Target: Homing endonuclease LAGLIDADG domain-containing protein, from Flavobacteriaceae

Target sequence: MFKKEFKRIASLENGTFYYHDKNIAVGGGVRSPRIIYLLMVDYKGYTIKIKNETGFSYHGIITCEMKTNGKPLEFELTTRSNFSSLFRRNKERFQINARHLNVEAFLKQSDILKELEQVARKDLFEPTITGVYDGSIFRLTTKYHLQFSDWTQVLEPFISFYKQWIDKYTETKH

Starting binder, a 66-residue minibinder: SLKEEIIGEKDPARALDMVYNSTGLTMKEKIEIIFETNEKHDALPVSEENQKARDQLFDGILYLAR

A model of the two together, with the target as the first chain:
Amino acid sequence: MFKKEFKRIASLENGTFYYHDKNIAVGGGVRSPRIIYLLMVDYKGYTIKIKNETGFSYHGIITCEMKTNGKPLEFELTTRSNFSSLFRRNKERFQINARHLNVEAFLKQSDILKELEQVARKDLFEPTITGVYDGSIFRLTTKYHLQFSDWTQVLEPFISFYKQWIDKYTETKH
Amino acid sequence: SLKEEIIGEKDPARALDMVYNSTGLTMKEKIEIIFETNEKHDALPVSEENQKARDQLFDGILYLAR
Repeated sequence: MFKKEFKRIASLENGTFYYHDKNIAVGGGVRSPRIIYLLMVDYKGYTIKIKNETGFSYHGIITCEMKTNGKPLEFELTTRSNFSSLFRRNKERFQINARHLNVEAFLKQSDILKELEQVARKDLFEPTITGVYDGSIFRLTTKYHLQFSDWTQVLEPFISFYKQWIDKYTETKH
Repeated sequence: SLKEEIIGEKDPARALDMVYNSTGLTMKEKIEIIFETNEKHDALPVSEENQKARDQLFDGILYLAR
């Protein structure tokens, strides 16, 4: 299922897909699978990297490094747990901490929040998205666990969000 | 060619070192070479040594793609 969907997205995005099936020894003569899915999508000279790991652990990471327009773009978007969201008067599922008001506004207006909320309401899907500088390079990082039924529904929204970020905040159009 | 030399290298640590030290390759090209090397090991008879080599090569891909 994951392999077929990654191949489909790679074809759609004109990207590349890598797959590795690994059986690791975990002691007592027991072996456990560790399966790694890597999808790389190029957009306007930037590479969006999606890594899902299943078997012994279940997690995903999306990263993209870029040069930006130099503004203070750092932010963190986190998902409140279903339990925590029930106790807040504000029923917003996501918490945004951004240094620049423009970034907060962009995140709040993005379709990514609407699409992720639908999955988060049905399952234990609690992603984080961060944007941080490492020197002159800005890195977007998204982390999530894969213990939910419809993980394929989030990959294309994440890719779209990364493309929208690149369109908004990078100065290179080549 | 350098690509053929790397793919022909039986020691995964040496193959990775050759890729990492190359100066004319993009990250994507380096990953493609390592992946082709990994697939060559996948075609060999099943053994713990071959599986360990494939694992080490793919970990190199993940390092470059981090």

Every structure and outcome below is a structure model's prediction, and none has been tested at the bench.

## Step 1: F35V + F58N

The first step changed two binder phenylalanines. F35, on the third helix, rested against the target's Y18. F58, on the fourth, covered more ground, touching Y18, Y19, H20 and I36 of the target. The edits put a smaller greasy residue at 35 and a polar one at 58.

F35V + F58N in the binder: predicted to weaken binding to the target, and by a wide margin. The starting design remained the working design. The model could not place the double mutant reliably, so there were no new contacts to read. Losing two aromatic rings from a greasy patch is a likely reason, but the pair can't say which loss mattered more.

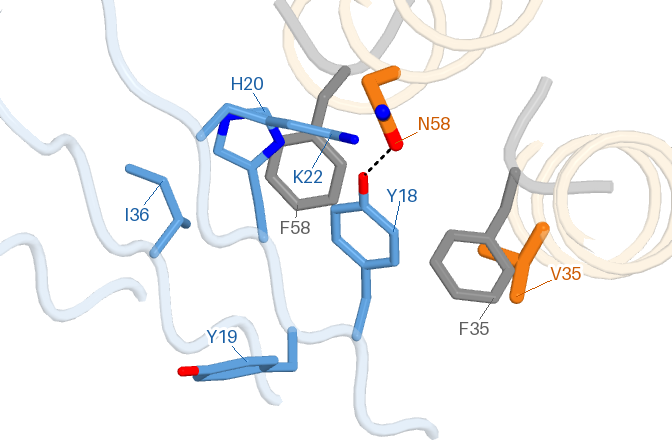
Close-up of F35V + F58N near target residues Y18, Y19, H20, K22 and I36, with the old side chains in gray, the new ones in orange and the target in blue. Throughout, dashed lines are the polar contacts of just the one model drawn; a bond that most other predictions lack is treated as absent in the text.

## Step 2: F58H

This step returned to F58 alone, with its contacts to the target's Y18, Y19, H20 and I36. Histidine keeps a flat ring but makes it smaller and more polar.

Incorporating F58H was predicted to reduce affinity, again by a lot, and the working design was kept. No dependable pose came back, so H58 can't be assigned any contacts. The ring's added polarity probably suited these largely greasy surroundings poorly.

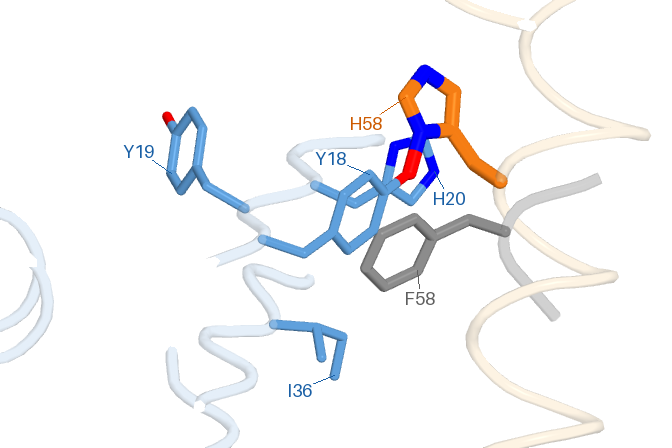
Close-up of F58H near target residues Y18, Y19, H20 and I36.

## Step 3: L62R

L62 sits on the fourth helix, one turn after F58, and its side chain lay against the target's I36. The edit swapped this greasy leucine for a long, positively charged arginine.

Computed L62R vs. the working design; outcome strongly negative for binding. The edit was dropped, and the prediction gave no pose firm enough to show where R62 went. A plausible reason is that a charge is costly to bury against isoleucine, which offers it no partner.

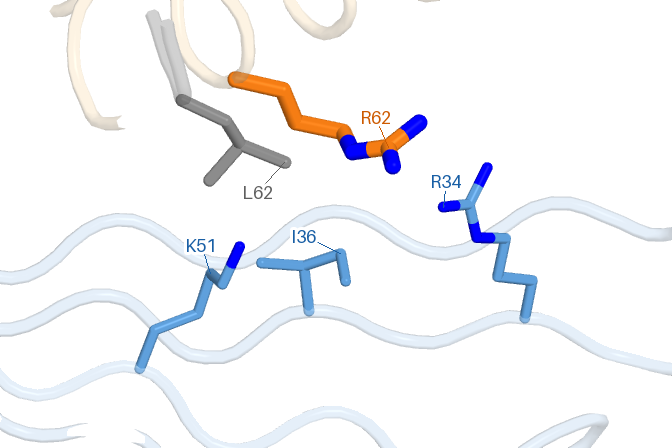
Close-up of L62R near target residues R34, I36 and K51.

## Step 4: I31F

I31, on the third helix, touched the target's Y18 and M40. Phenylalanine is also greasy, so this edit kept the character of the side chain while changing its size and shape.

Honestly, the I31F mutant looked like a big step backward in the predictions, and the working design stayed put. Its placement on the target was too uncertain to give contacts for F31. Since both residues are greasy, the likelier problem is fit: the larger ring may not have had room between the tyrosine and methionine.

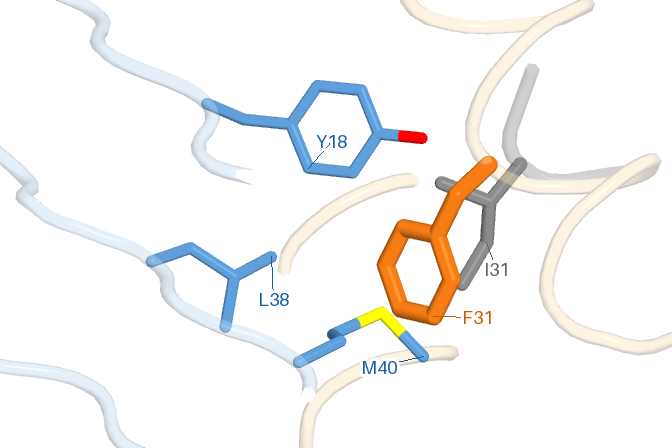
Close-up of I31F near target residues Y18, L38 and M40.

## Step 5: K28H

K28 lies near the start of the third helix, where it formed a salt bridge with D42 of the target. Histidine is shorter, and its ring can both hydrogen-bond and rest against greasy neighbors.

Computationally, the binder carrying K28H bound favorably compared with the working design, so the edit was carried forward. H28 held on to the target's D42 through a hydrogen bond and also lay against M40 and T47. Nearby, the binder's E32 gained a hydrogen bond and packing contact with the target's Y18. The likely gain is a side chain that does two jobs, polar and greasy, where lysine did one.

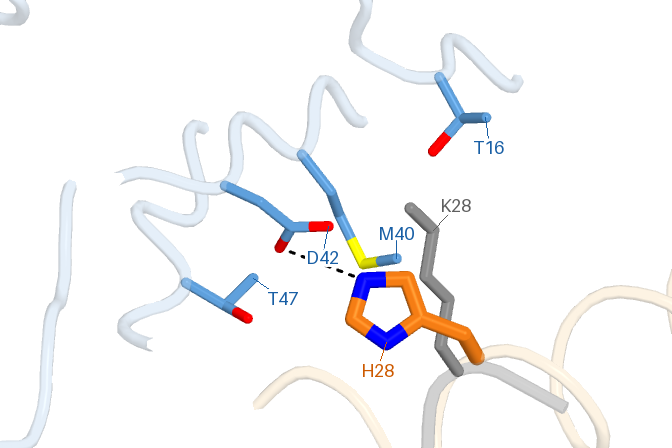
Close-up of K28H near target residues T16, M40, D42 and T47.

## Step 6: A13K

A13 is on the second helix, away from the interface, and had no lasting contact with the target. The edit replaced a tiny side chain with a long, charged one.

Predicted affinity for the A13K variant stayed about the same, and the edit was not kept. K13 found no steady partner on the target either. That fits a position too far from the interface to matter much.

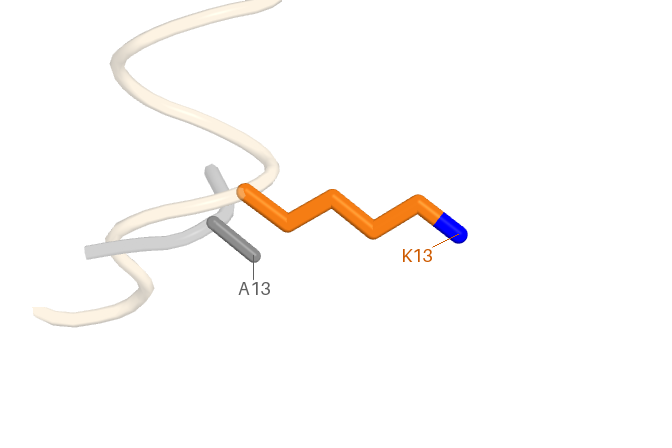
Close-up of A13K, with no target residue close enough to be drawn.

## Step 7: M27E + I31K

Both edits were on the third helix of the working design, which now carried H28. M27 touched the target's T47, and I31 touched Y18 and M40. Each greasy side chain became a charged one, negative at 27 and positive at 31.

M27E + I31K in the binder: predicted to weaken binding to the target, though less drastically than a lost pose would suggest. The working design was unchanged. The binder shifted on the target. K31 formed a salt bridge with the target's D42, while E27 had no steady contact and H28 lost its contacts with M40, D42 and T47. N38 and I61 of the binder picked up Y18, and A65's backbone hydrogen-bonded to K49. A likely reading is that the new salt bridge didn't repay the lost greasy contacts, but the two edits can't be separated here.

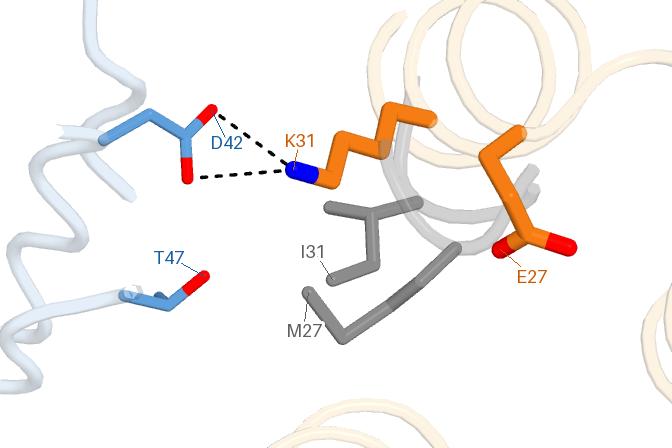
Close-up of M27E + I31K near target residues D42 and T47, with the old binder laid onto the new pose.

## Step 8: F58Y + A65S

F58 still covered the target's Y18, Y19, H20 and I36, while A65, near the end of the same helix, sat against L38. Both edits were small in size, and each added a hydroxyl group.

Incorporating F58Y + A65S was predicted to reduce affinity sharply, so neither edit was kept. The model offered no convincing pose and therefore no contacts for Y58 or S65. One possible reason is that hydroxyls were added next to greasy target side chains, though the pair doesn't show which edit did the harm.

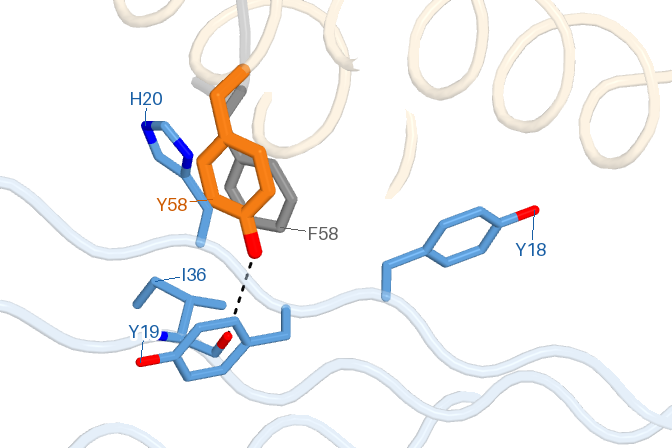
Close-up of F58Y near target residues Y18, Y19, H20 and I36.

## Step 9: M27E

Here the edit at 27 was made alone. M27 touched the target's T47, and K49 lay close enough to offer a new glutamate an opposite charge.

Computed M27E vs. the working design; outcome negative for binding, and the edit was set aside. E27 did form a salt bridge with the target's K49. Meanwhile H28 lost its contact with T47, E32 lost its packing on Y18, and the backbone of R66 lost its hydrogen bond to K49. The new charge pair probably came at the expense of contacts around it.

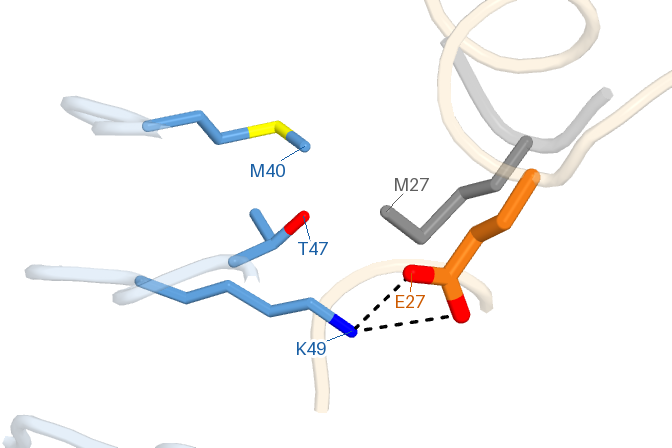
Close-up of M27E near target residues M40, T47 and K49.

## Step 10: D59K

D59, on the fourth helix next to F58, formed a salt bridge with the target's K22. The edit reversed its charge from negative to positive.

Honestly, the D59K mutant looked like a serious step backward in the predictions, and the working design stood. The model found no stable arrangement to describe. Charge is the likely culprit: lysine facing lysine repels where aspartate attracted.

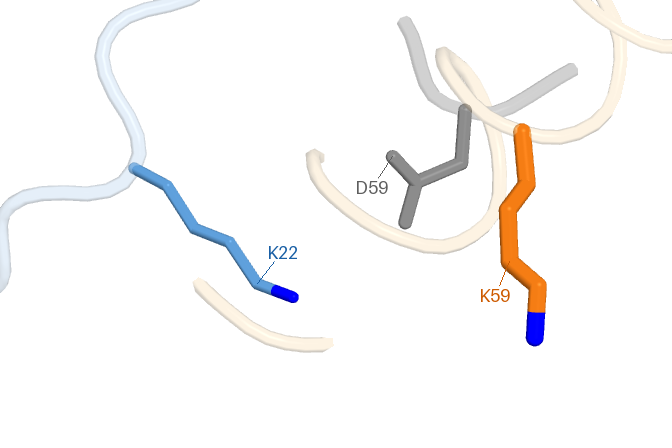
Close-up of D59K near target residue K22.

## Step 11: R66W

R66 is the binder's last residue, in the loop after the fourth helix. Its listed contact came from its backbone, which hydrogen-bonded to the target's K49. The edit exchanged a long charged side chain for a large aromatic one.

Computationally, the binder carrying R66W bound far less favorably than the working design, so R66 stayed. W66 could not be placed with any confidence. The contacts don't explain this result, since tryptophan has the same backbone as arginine; its bulk may have disturbed the chain end.

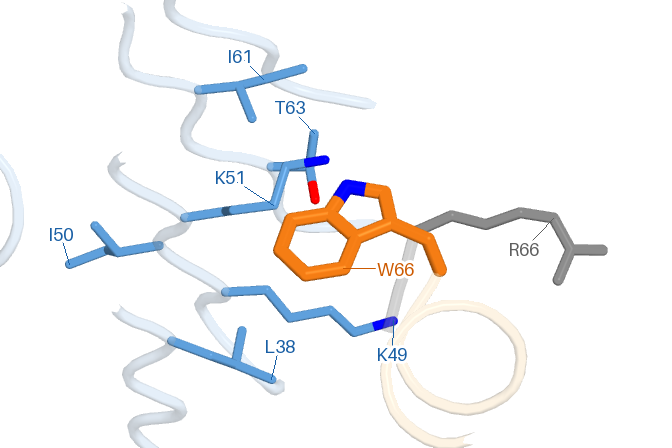
Close-up of R66W near target residues L38, K49, I50, K51, I61 and T63.

## Step 12: E32L

E32, on the third helix, both hydrogen-bonded to the target's Y18 and lay against it. Leucine is greasy and can't form that side-chain hydrogen bond.

Predicted affinity for the E32L variant went down steeply, and the working design was retained. No reliable pose emerged for L32. The lost hydrogen bond to the tyrosine is a sensible explanation, although the prediction doesn't prove it.

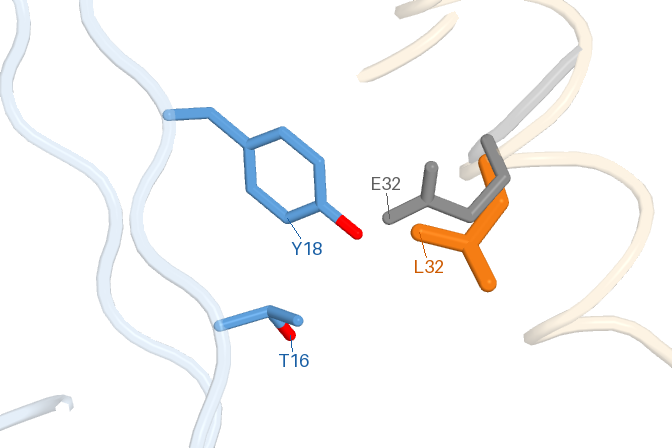
Close-up of E32L near target residues T16 and Y18.

## Step 13: D55H

D55, on the fourth helix, hydrogen-bonded to the target's H20 and lay against K22. Histidine can also hydrogen-bond, but it is bulkier and lacks aspartate's negative charge.

D55H in the binder: predicted to weaken binding to the target severely. The edit was not carried forward, and its contacts remain unknown for want of a trustworthy pose. One likely reason is size, as the ring may have crowded a spot that held a compact side chain.

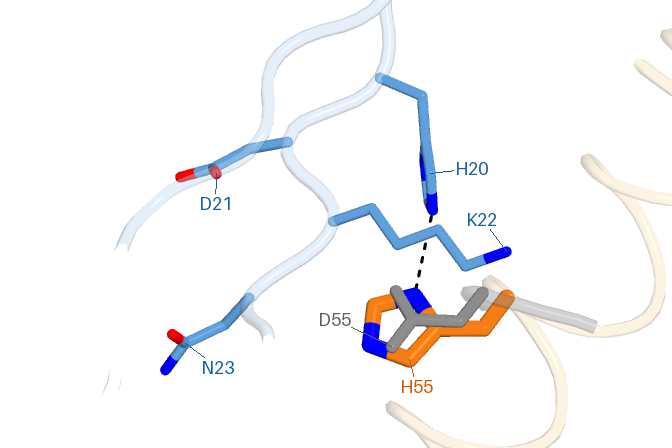
Close-up of D55H near target residues H20, D21, K22 and N23.

## Step 14: R54Q

R54 sits beside D55 on the fourth helix and rested against the target's H20. The edit replaced its positive charge with a shorter, neutral but still polar side chain.

Incorporating R54Q was predicted to boost affinity, and it joined the working design. Q54 itself made only marginal contact with the target's H20 and K22. The larger changes were around it: the binder's own D42 formed a salt bridge with K22, while D59 moved its salt bridge from K22 to R34. D55 no longer lay against K22. Removing a positive charge near the target's lysine probably eased repulsion there.

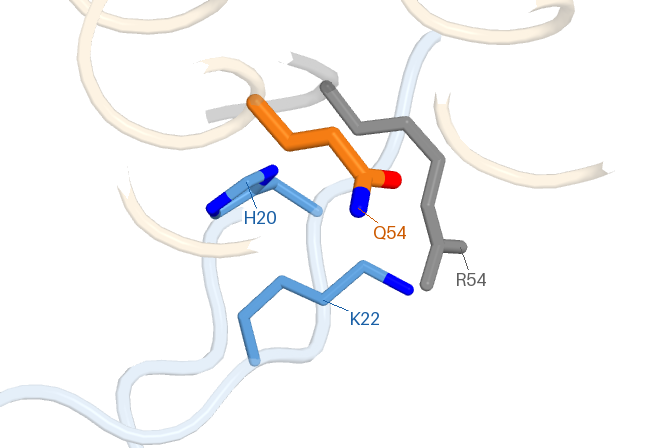
Close-up of R54Q near target residues H20 and K22.

## Step 15: E32D + L62A

This step shortened two side chains. E32 still had its hydrogen bond and packing contact with the target's Y18, and L62 now touched both I36 and K51. Aspartate keeps the charge of glutamate, and alanine keeps only a stub of leucine.

Computed E32D + L62A vs. the working design; outcome heavily negative for binding. Both edits were discarded, with no usable pose for either new residue. Reduced reach is a plausible reason, but the blame can't be divided between them.

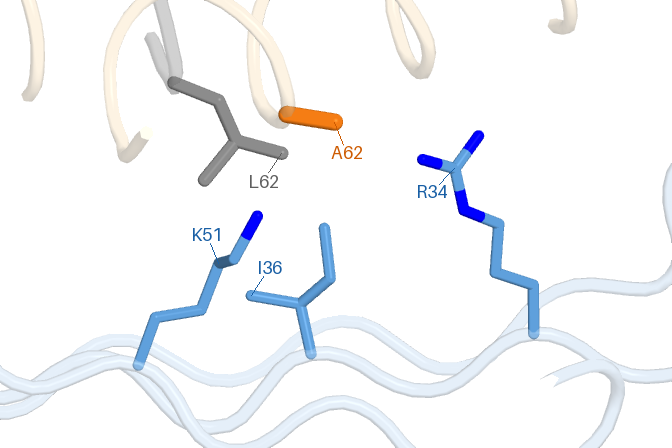
Close-up of L62A near target residues R34, I36 and K51.

## Step 16: F35V

F35 still lay against the target's Y18. This step tested the valine edit without any change at F58.

Honestly, the F35V mutant looked like a major step backward in the predictions, and F35 was kept. V35 had no pose worth interpreting. So this edit was predicted to be harmful by itself, probably because valine is smaller and has no aromatic ring to set against the tyrosine.

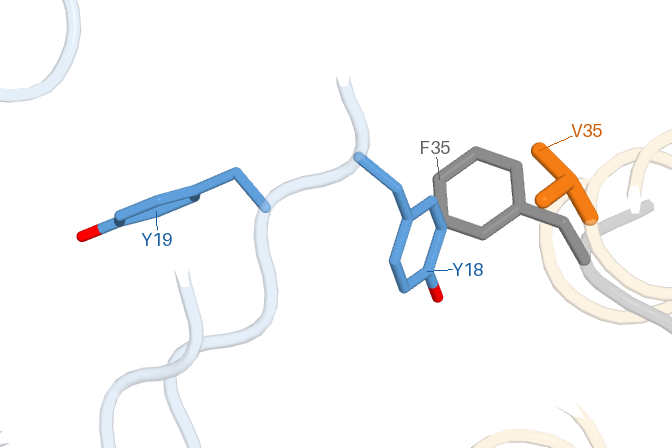
Close-up of F35V near target residues Y18 and Y19.

## Step 17: Q51M + D55N

Both edits were on the fourth helix. Q51 hydrogen-bonded to the target's R31, and D55 to H20. Methionine gave up polarity for a flexible greasy chain, while asparagine kept nearly the size of aspartate without its charge.

Computationally, the binder carrying Q51M + D55N bound favorably compared with the working design, and both edits were adopted. M51 lay against the target's K22 and N23. N55 kept the hydrogen bond to H20 and added one from its side chain to the backbone of N23. The extra contacts around N23 are a likely reason, but the edits' separate shares are unknown.

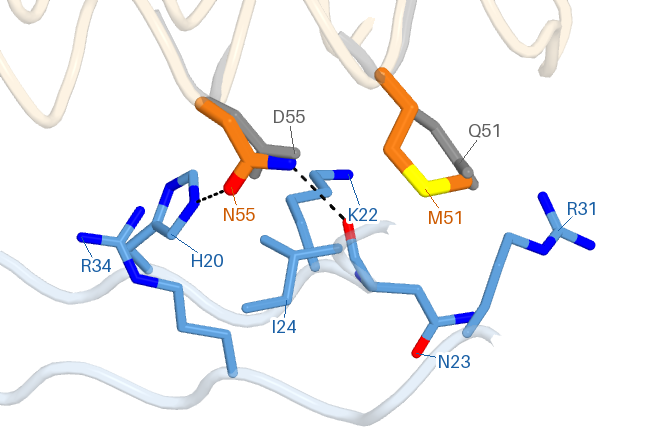
Close-up of Q51M + D55N near target residues H20, K22, N23, I24, R31 and R34.

## The final design

The best design overall was the one from step 17, carrying K28H, R54Q, Q51M and D55N. It was predicted to bind far better than the starting design, with a confidently modelled interface.

Final binder: SLKEEIIGEKDPARALDMVYNSTGLTMHEKIEIIFETNEKHDALPVSEENMKAQNQLFDGILYLAR

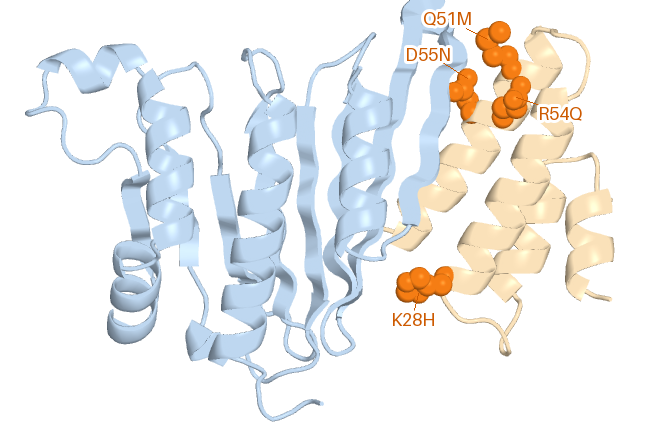
The whole final complex, with the target in pale blue, the binder in pale orange and the side chains that differ from the start as orange spheres.

## What this target wants from a binder

The predictions favor a greasy core on the binder's third and fourth helices, set against the target's Y18, I36 and M40. F35 and F58 should stay phenylalanine: valine failed alone at 35, and histidine failed alone at 58. Isoleucine suits 31, where even phenylalanine did badly, and leucine suits 62, where arginine did. Alanine at 62 remains less certain, because it was tried only alongside E32D.

Around that core, polar groups need specific partners. Position 28 favors histidine, which can reach the target's D42, M40 and T47 together. Position 32 favors glutamate to hydrogen-bond with Y18. Position 59 wants a negative charge facing the target's K22 and R34, and lysine there should be avoided. Near K22, neutral glutamine was preferred to arginine at 54. At 55, compact asparagine came through in a winning pair, whereas histidine failed.

A new salt bridge is not enough by itself: glutamate at 27 gained one with K49 and still lost ground. Methionine is the better choice there. Tryptophan at 66 is also best avoided, though the contacts don't say why. Edits far from the interface, like the one at 13, are unlikely to change much.